# Minibinder mutations against an Okeania nucleotidyltransferase domain

The starting design was a 63-residue minibinder that laid a short strand and a helix against its target, a nucleotidyltransferase domain-containing protein from an unclassified Okeania. All structures and binding outcomes here came from prediction, and none was measured.

Target sequence, possibly one domain of the protein: MNALNRAIFKVILSDQRELKVFVTNTYYFTEYTLEKIQSVVPNIDAIICSNPYYNYSISAKKECINSNIGLFMFREFMGAIRYQGEKYFNYLLKDEKASRISRLSSALKKSEILKCNCKVYLFGSYLRQKIFNDIDIILVYPDKNTMSGIELIKNEINKSFQGSEIKIDFTICSENEFSKMELIYDNREQIL

Starting binder: NDDEEEVAEILAFAKTPSAARELAELRRRMREAAENGVSFPTYTISPEIYLAFILQEMLNGLQ

Computed backbone of the complex, before any changes:
């Protein structure tokens, strides 16, 4: 018997917010699945995909967001309820690293840094592995007159990781030195 | 991996005396609703109890 597909849960958060949560174990959560659920259960705040091997489609996630519904994998729910609004609806477990990278990239776009025409790349295991102690960063300068830009960039990066256990390994090189590097996989994540 | 650690933490929480009592009461209410033919019964619970219940049901093959 699958009682989970036929029950409504009112989940009471510590701040007294009340979420109406629907659980589904379907293999492929799609816009059609959403339409069927909404025809039976009005005013849903969240849908949890309970099958550990299941993923929802990106279009289903977007449609839920447009309907003010949180669509989450099992593991995402506890993280998502820490937020309200767009952060709640857009919450994705794997986006924690992407969100940190996005915030760092935005912080690096200060005018005094942009004037230096320096480039910043992430490479190595940080991008691909869940368990690591290091992040490898390449700072590329166009000429020696831009070394003050390198120091500004290092300061922003160190600030972004302040208080973390992650150690930062900087490699500083010229554009000419960078062009000679064999970093096929390590050139994927330019953040400046 | 992170999935295994998270699952272990939730299962450990579910075995605490207070959580075990809440989960048992939830299941009792669900059995009673099923026996009475209630369609779409509603339950009010904390998020921690909710996740513990869902995880237990997934692992017990009641999906």
């Amino acid at each position: 018997m699958n009682a989970l597909n036929r029950a409504i849960f009112k989940v009471i958060l510590s701040d007294q917010r009340e979420l109406k949560v629907f659980v589904t174990n379907t293999y492929y959560f799609t816009e059609y699945t959403l339409e069927k659920i909404q025809s039976v259960v009005p005013n849903i705040d969240a849908i949890i995909c309970s099958n550990p091997y299941y993923n929802y489609s990106i279009s289903a996630k977007k449609e839920c967001i447009n309907s003010n519904i949180g669509l989450f994998m099992f593991r995402e729910f506890m993280g998502a309820i820490r937020y309200q609004g767009e952060k709640y609806f857009n919450y994705l477990l794997k986006d924690e690293k992407a969100s940190r990278i996005s915030r760092l990239s935005s912080a690096l776009k200060k005018s005094e840094i942009l004037k230096c025409n320096c480039k910043v790349y992430l490479f190595g295991s940080y991008l691909r592995q869940k368990i690591f102690n290091d992040i490898d960063i390449i700072l590329v300068y166009p000429d020696k007159n831009t070394m003050s830009g390198i120091e500004l960039i290092k300061n922003e990066i160190n600030k972004s990781f302040q208080g973390s256990e992650i150690k930062i390994d900087f490699t500083i090189c010229s554009e000419n030195e960078f062009s000679k590097m064999e970093l096929i996989y390590d050139n994927r994540e330019q953040i400046l | 991996n992170d999935d295994e650690e998270e699952v272990a933490e939730i299962l450990a929480f579910a075995k605490t005396p207070s959580a075990a009592r809440e989960l048992a009461e939830l299941r009792r209410r669900m059995r009673e609703a099923a026996e009475n033919g209630v369609s779409f019964p509603t339950y009010t619970i904390s998020p921690e109890i909710y996740l513990a219940f869902i995880l237990q049901e997934m692992l017990n093959g009641l999906q």

Binder Pro41, Tyr43 and Ile45 made backbone hydrogen bonds along the target strand from Ile8 to Ile12. The binder's third helix covered a hydrophobic surface including target Phe9, Val23, Phe74 and Phe77, and its first helix reached target Arg75. Each mutant was built on, and compared with, the best design so far, called the working design.

## 1. Thr42→Trp and Glu48→Leu

Thr42, in the binder's strand, lay against target Lys10, while Glu48 in the third helix grazed target Met78. The double mutant's predicted grip loosened, and it was set aside. No reliable pose emerged, so neither the new contacts nor the responsible mutation could be identified.

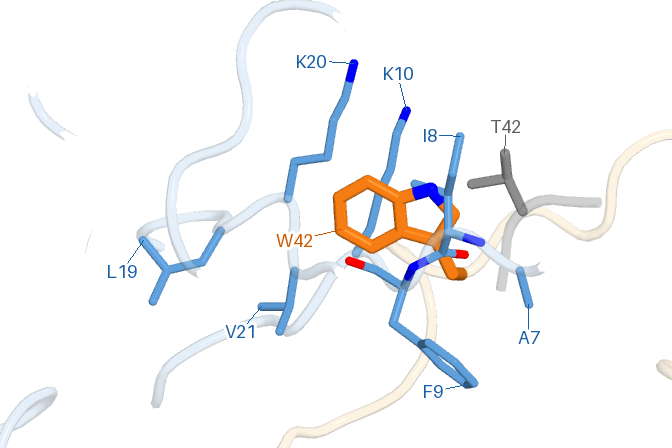
Thr42→Trp overlaid on the earlier pose near target Ile8, Phe9 and Lys10, with the old side chain gray, the new one orange and target residues blue. Throughout, dashed lines are the polar contacts of just the one model drawn; some don't hold up in repeat predictions, and the text doesn't count them.

## 2. Tyr50→Phe

Tyr50, in the third helix, sat in a pocket formed by target Phe9, Val11, Val21, Val23, Ile48 and Phe77. The predicted outcome was a large gain, and this mutant became the working design.

Phenylalanine kept the same neighbors. Removing the hydroxyl probably spared the cost of burying a polar group among hydrocarbon side chains. Elsewhere, binder Glu6 gained a salt bridge to target Arg82, and binder Glu6 and Ile10 reached target Met78, while binder Pro47 left target Met78 and Ile81.

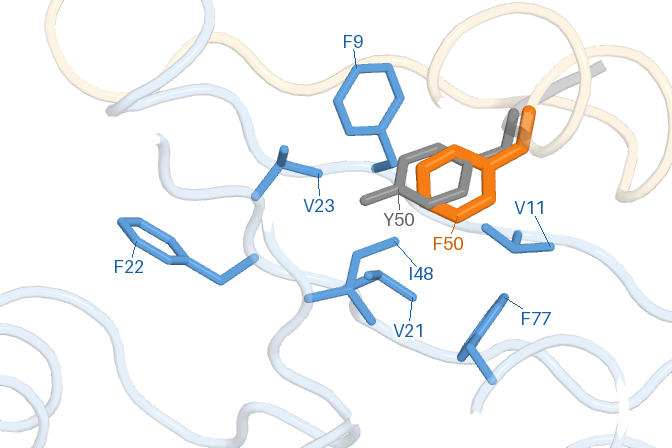
Tyr50→Phe among target Phe9, Val11, Val21, Val23, Ile48 and Phe77.

## 3. Glu6→Arg

Glu6, in the first helix, rested on target Met78 and paired with target Arg82. For this binder, the charge reversal was predicted to be neutral, and Glu6 stayed. Arginine still touched Met78 and hydrogen-bonded to its backbone, but brought a positive charge near Arg82. Either the new bond compensated or the salt bridge had contributed little.

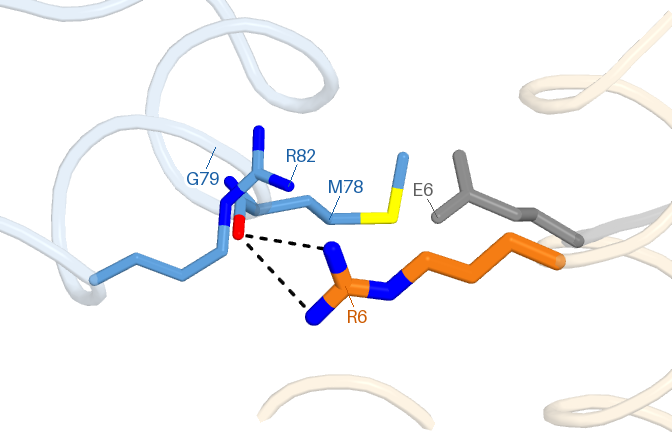
Glu6→Arg beside target Met78 and Arg82.

## 4. Phe50→His

Phe50 spanned the hydrophobic pocket from target Phe9 to Phe77. The histidine mutant's modelled grip loosened sharply, and it was discarded. His50 touched target Phe9, Val11 and Val21 but no longer Val23, Ile48 or Phe77. Its smaller ring probably underfilled the pocket while burying polar nitrogens.

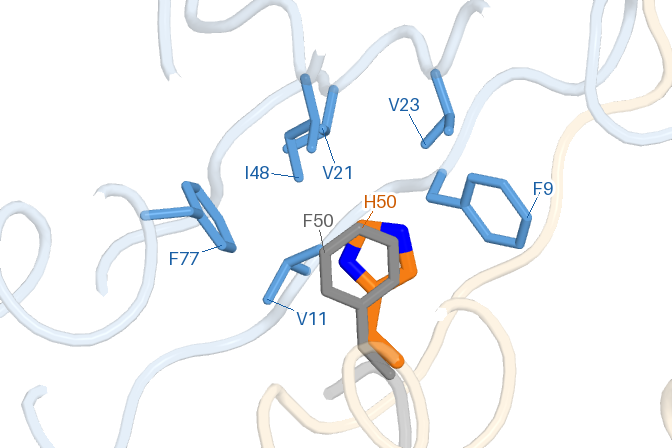
Phe50→His with target Phe9, Val11, Val21, Val23, Ile48 and Phe77.

## 5. Phe50→Asp and Leu51→Gln

Phe50 occupied the pocket, and neighboring Leu51 covered target Phe74, Phe77 and Met78. The computed outcome was a large loss, so both original residues stayed. The binder could not be placed with confidence. A carboxylate and an amide were probably poor partners for this oily surface, though their separate effects were unknown.

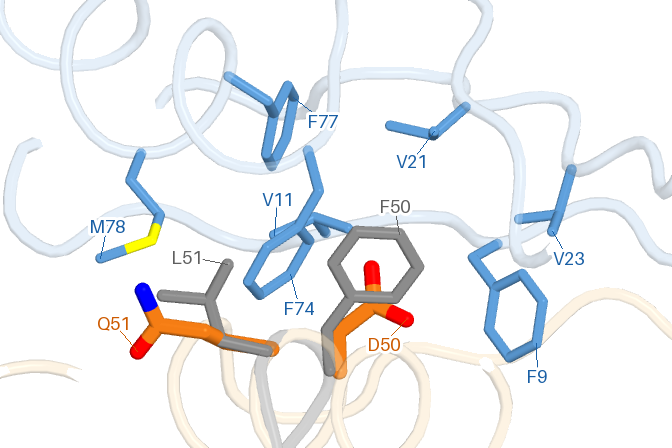
Phe50→Asp and Leu51→Gln overlaid on the earlier pose near target Phe9, Val11, Phe74, Phe77 and Met78.

## 6. Pro47→Ala and Leu62→Phe

Pro47, at the start of the third helix, touched target Val11, Ile12 and Leu13. Leu62, in the binder's tail, lay on target Pro52 and Tyr53. Together the mutations were predicted to help binding, and both entered the working design.

Ala47 kept contact with Leu13 and formed a backbone hydrogen bond with Ile12, while Phe62 shifted to target Asn25. Alanine has the backbone NH that proline lacks, so it may have extended the pairing along the target's strand. Neither mutation was tested alone, so the credit belonged to the pair.

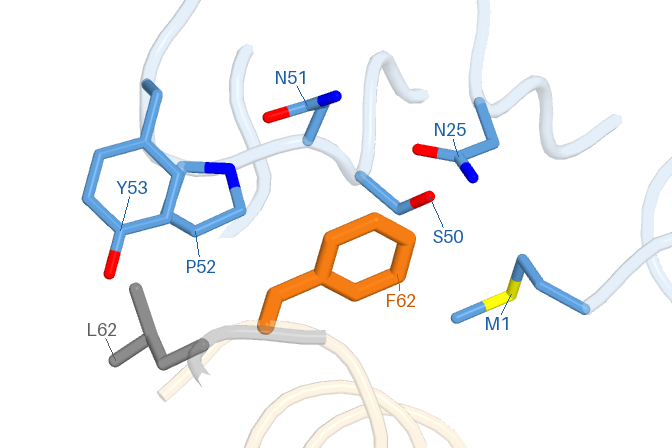
Leu62→Phe near target Asn25, Pro52 and Tyr53.

## 7. Glu4→Asp

Glu4, in the first helix, had no lasting contact with the target. The mutant's predicted grip neither tightened nor loosened, and it was not kept. Asp4 formed a salt bridge with target Arg75, but an exposed ion pair competes with water and may have added little.

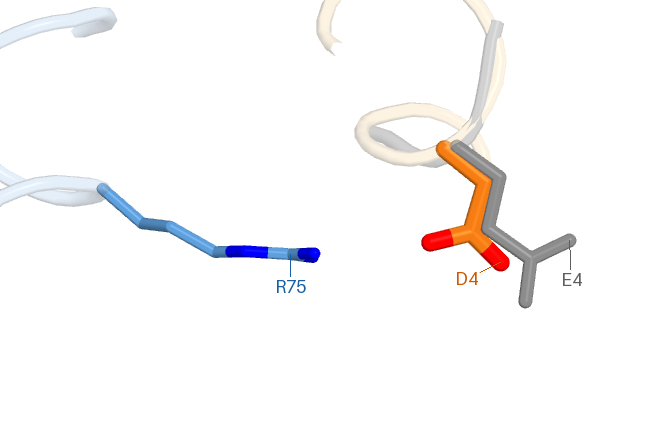
Glu4→Asp beside target Arg75.

## 8. Phe50→Leu

The Phe50 ring touched target Phe9, Val11, Val21, Val23, Ile48 and Phe77. The modelled outcome with leucine was a loss, and Phe50 remained. Leu50 reached only Phe9 and Val21, although binder Ile54 picked up Ile48. Hydrophobicity alone seemed insufficient without the ring's size and flat shape.

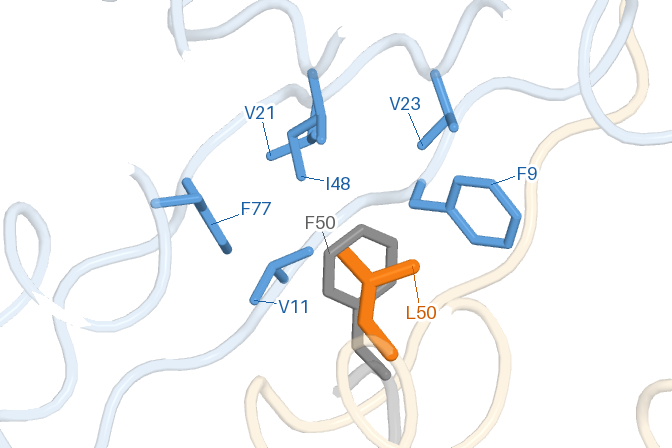
Phe50→Leu among target Phe9, Val11, Val21, Val23, Ile48 and Phe77.

## 9. Met30→Ile

Met30, in the second helix, brushed target Ala3, Leu4, Ala7 and Phe9. Isoleucine was predicted to leave binding about the same and was not adopted. It only skimmed Ala3, suggesting that these light contacts carried little weight.

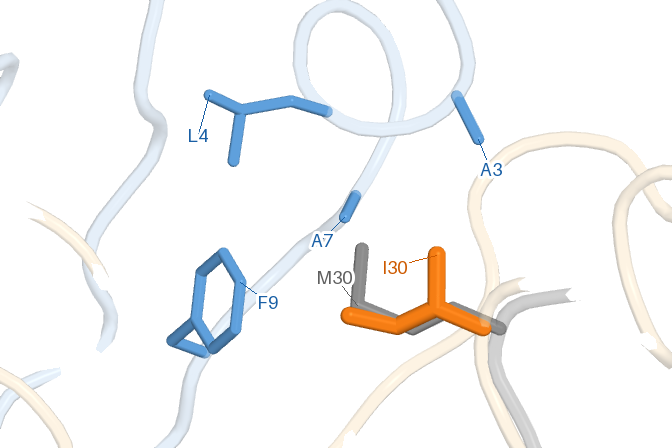
Met30→Ile near target Ala3, Leu4, Ala7 and Phe9.

## 10. Asp3→Ser

Asp3, in the first helix, lay against target Arg75 and formed a salt bridge with it. The mutant's computed grip held steady, and the working design was unchanged. Serine lost the bridge and made only glancing contact, so this ion pair appeared dispensable.

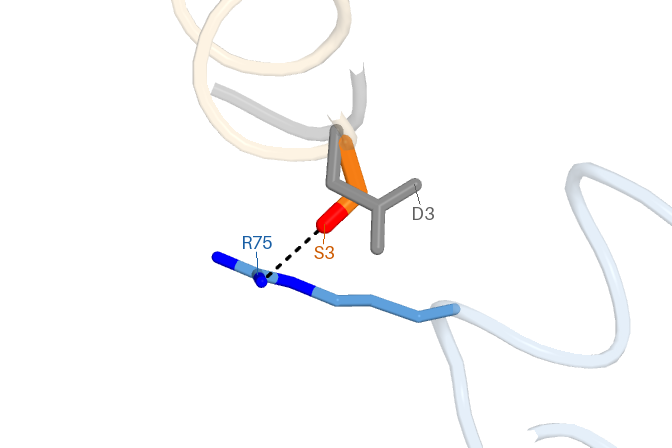
Asp3→Ser beside target Arg75.

## 11. Pro41→Ser

Pro41, just before the binder's strand, made a backbone hydrogen bond with target Ile8. The predicted outcome was a wash, and proline stayed. Ser41 kept that bond and added one to the backbone of target Arg6, while binder Phe40 lost its own bond to Arg6. The exchange probably left little net benefit.

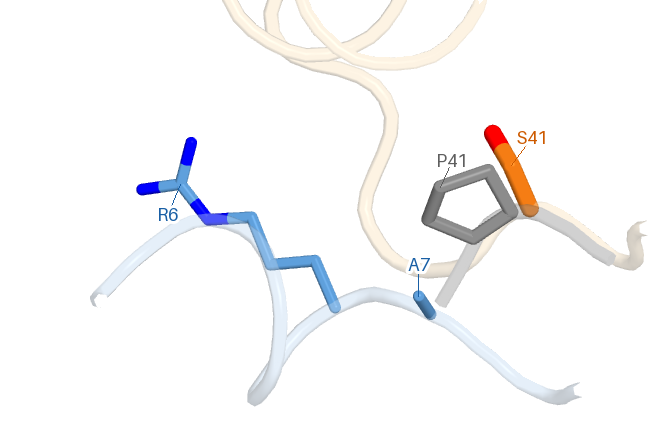
Pro41→Ser near target Arg6 and Ala7.

## 12. Glu6→Arg

Glu6 still contacted target Met78 and bridged to Arg82, now in a design carrying Ala47 and Phe62. The reversal was predicted to be neutral here too, and was not kept. Arg6 rested on Met78 without the backbone hydrogen bond seen in mutant 3, strengthening the inference that the salt bridge mattered little.

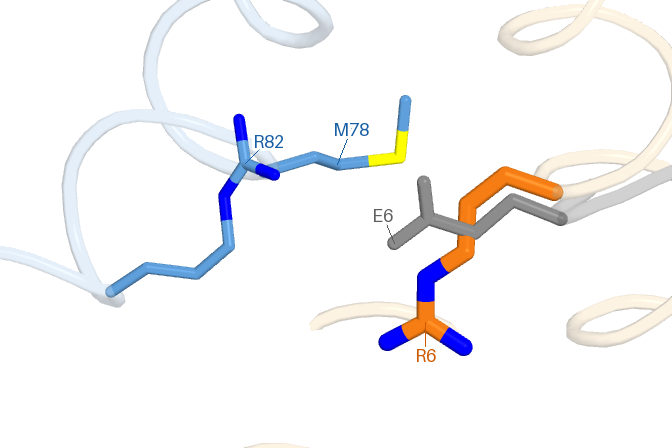
Glu6→Arg with target Met78 and Arg82.

## 13. Ala24→Ser and Ser39→Glu

Ala24, in the second helix, made no consistent target contact, while Ser39, in the loop before the strand, hydrogen-bonded to target Arg6. The modelled grip was essentially unchanged, and neither mutation was retained. Ser24 stayed clear of the target. Glu39 only brushed Arg6, forming no salt bridge despite the opposite charges.

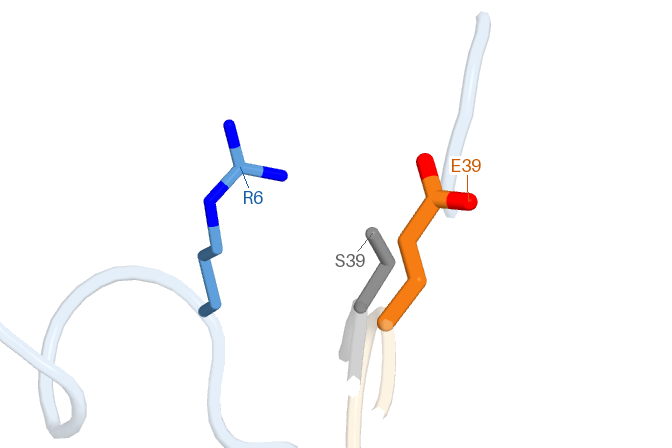
Ser39→Glu beside target Arg6.

## 14. Ile54→Thr

Ile54, one helical turn beyond Phe50, lay against target Val23 and Phe74. The computed outcome was neither gain nor loss, and isoleucine stayed. Thr54 kept Phe74 but lost Val23. This position seemed more tolerant of a small, partly polar side chain than the pocket next to it.

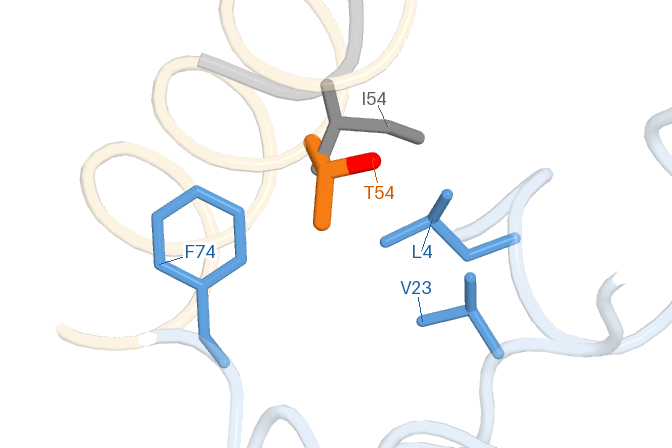
Ile54→Thr near target Leu4, Val23 and Phe74.

## 15. Phe40→Trp

Phe40, in the loop before the strand, packed against target Arg6, Ile8, Phe22, Val40 and Val41, with a backbone hydrogen bond to Arg6. Tryptophan was predicted to be binding-neutral and was not carried forward. It covered the same residues without that bond, suggesting room for a larger ring but no reward for it.

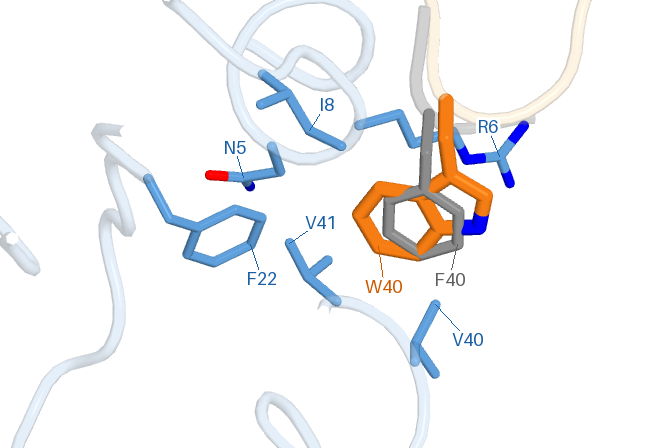
Phe40→Trp among target Arg6, Ile8, Phe22, Val40 and Val41.

## 16. Phe50→Tyr

Phe50 sat among the pocket's hydrophobic side chains, target Val23 included. With the original tyrosine restored, the predicted grip loosened, so phenylalanine remained. Tyr50 lost Val23 but kept the other pocket contacts. As mutant 2 had suggested, the hydroxyl probably suited this nonpolar site poorly.

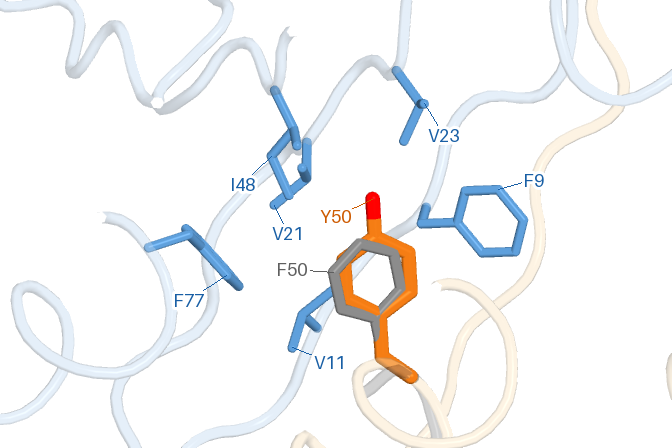
Phe50→Tyr with target Phe9, Val11, Val21, Val23, Ile48 and Phe77.

## 17. Phe50→Leu and Gln63→Ser

Phe50 filled the pocket, whereas Gln63, at the binder's C terminus, had no stable target contact. The modelled outcome was a loss, and the pair was dropped. Leu50 again reached only target Phe9 and Val21, and Ser63 remained free. Because leucine alone had behaved similarly in mutant 8, it was the likely cause.

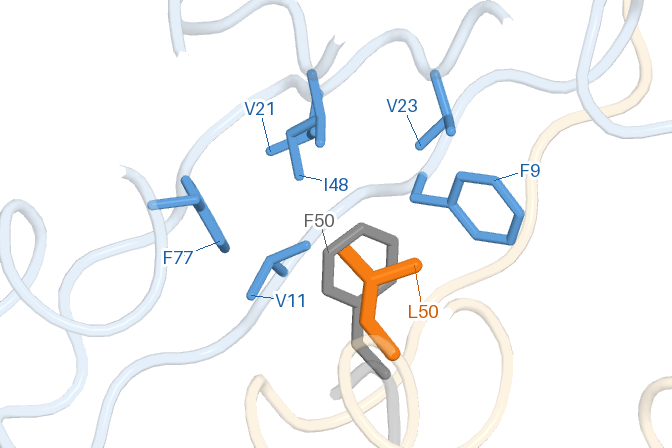
Phe50→Leu near target Phe9, Val11, Val21, Val23, Ile48 and Phe77.

## 18. Ser39→Leu

Loop residue Ser39 hydrogen-bonded to target Arg6. Leucine was predicted neither to help nor to hinder binding, and serine stayed. Leu39 merely grazed Arg6, and binder Phe40 lost its backbone bond to that residue. As in mutant 13, these loop hydrogen bonds appeared expendable.

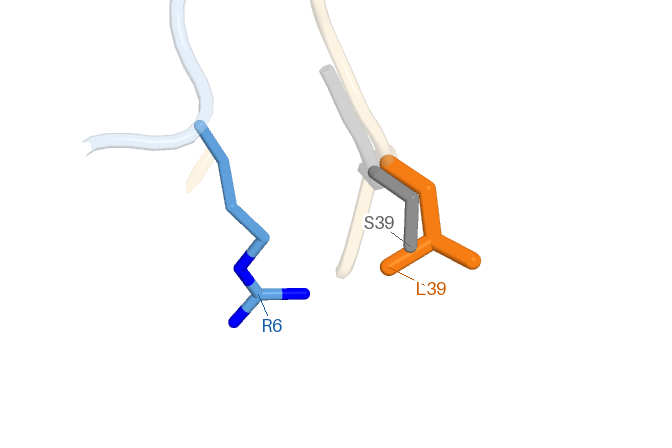
Ser39→Leu beside target Arg6.

## The final design and what the target favored

The best design overall was mutant 6, carrying Pro47→Ala, Tyr50→Phe and Leu62→Phe. It had a confidently modelled interface and was predicted to bind far better than the start.

Final binder: NDDEEEVAEILAFAKTPSAARELAELRRRMREAAENGVSFPTYTISAEIFLAFILQEMLNGFQ

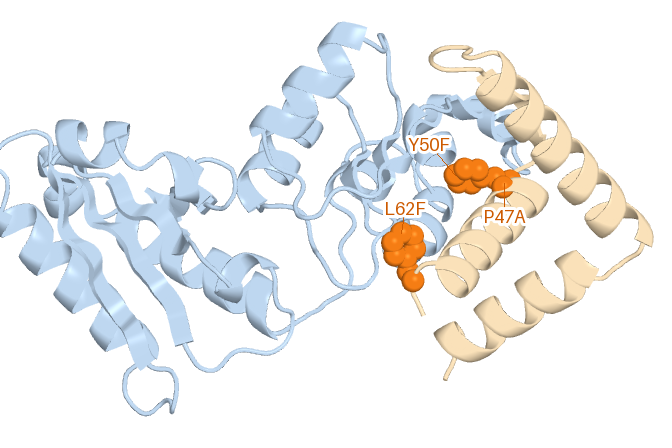
The final complex, with the target pale blue, the binder pale orange and the side chains that differ from the start as orange spheres.

Above all, the predictions favored a large, nonpolar ring at binder position 50, in the pocket lined by target Phe9, Val11, Val21, Val23, Ile48 and Phe77. Phenylalanine outperformed tyrosine, leucine and especially histidine. Around it, binder Leu51, Phe53, Ile54, Leu55 and Met58 covered the adjoining hydrophobic surface, although position 54 tolerated threonine.

The favored design also paired its backbone with target Ile8, Lys10 and Ile12 through binder residues 41, 43, 45 and 47. Alanine at 47 was preferred in combination with phenylalanine at 62, and either phenylalanine or tryptophan served at 40.

Peripheral salt bridges and hydrogen bonds to target Arg6, Arg75 and Arg82 made little predicted difference. The changes to avoid were a smaller or more polar side chain at binder position 50, the polar pair Asp50 and Gln51, and the combination of Trp42 with Leu48.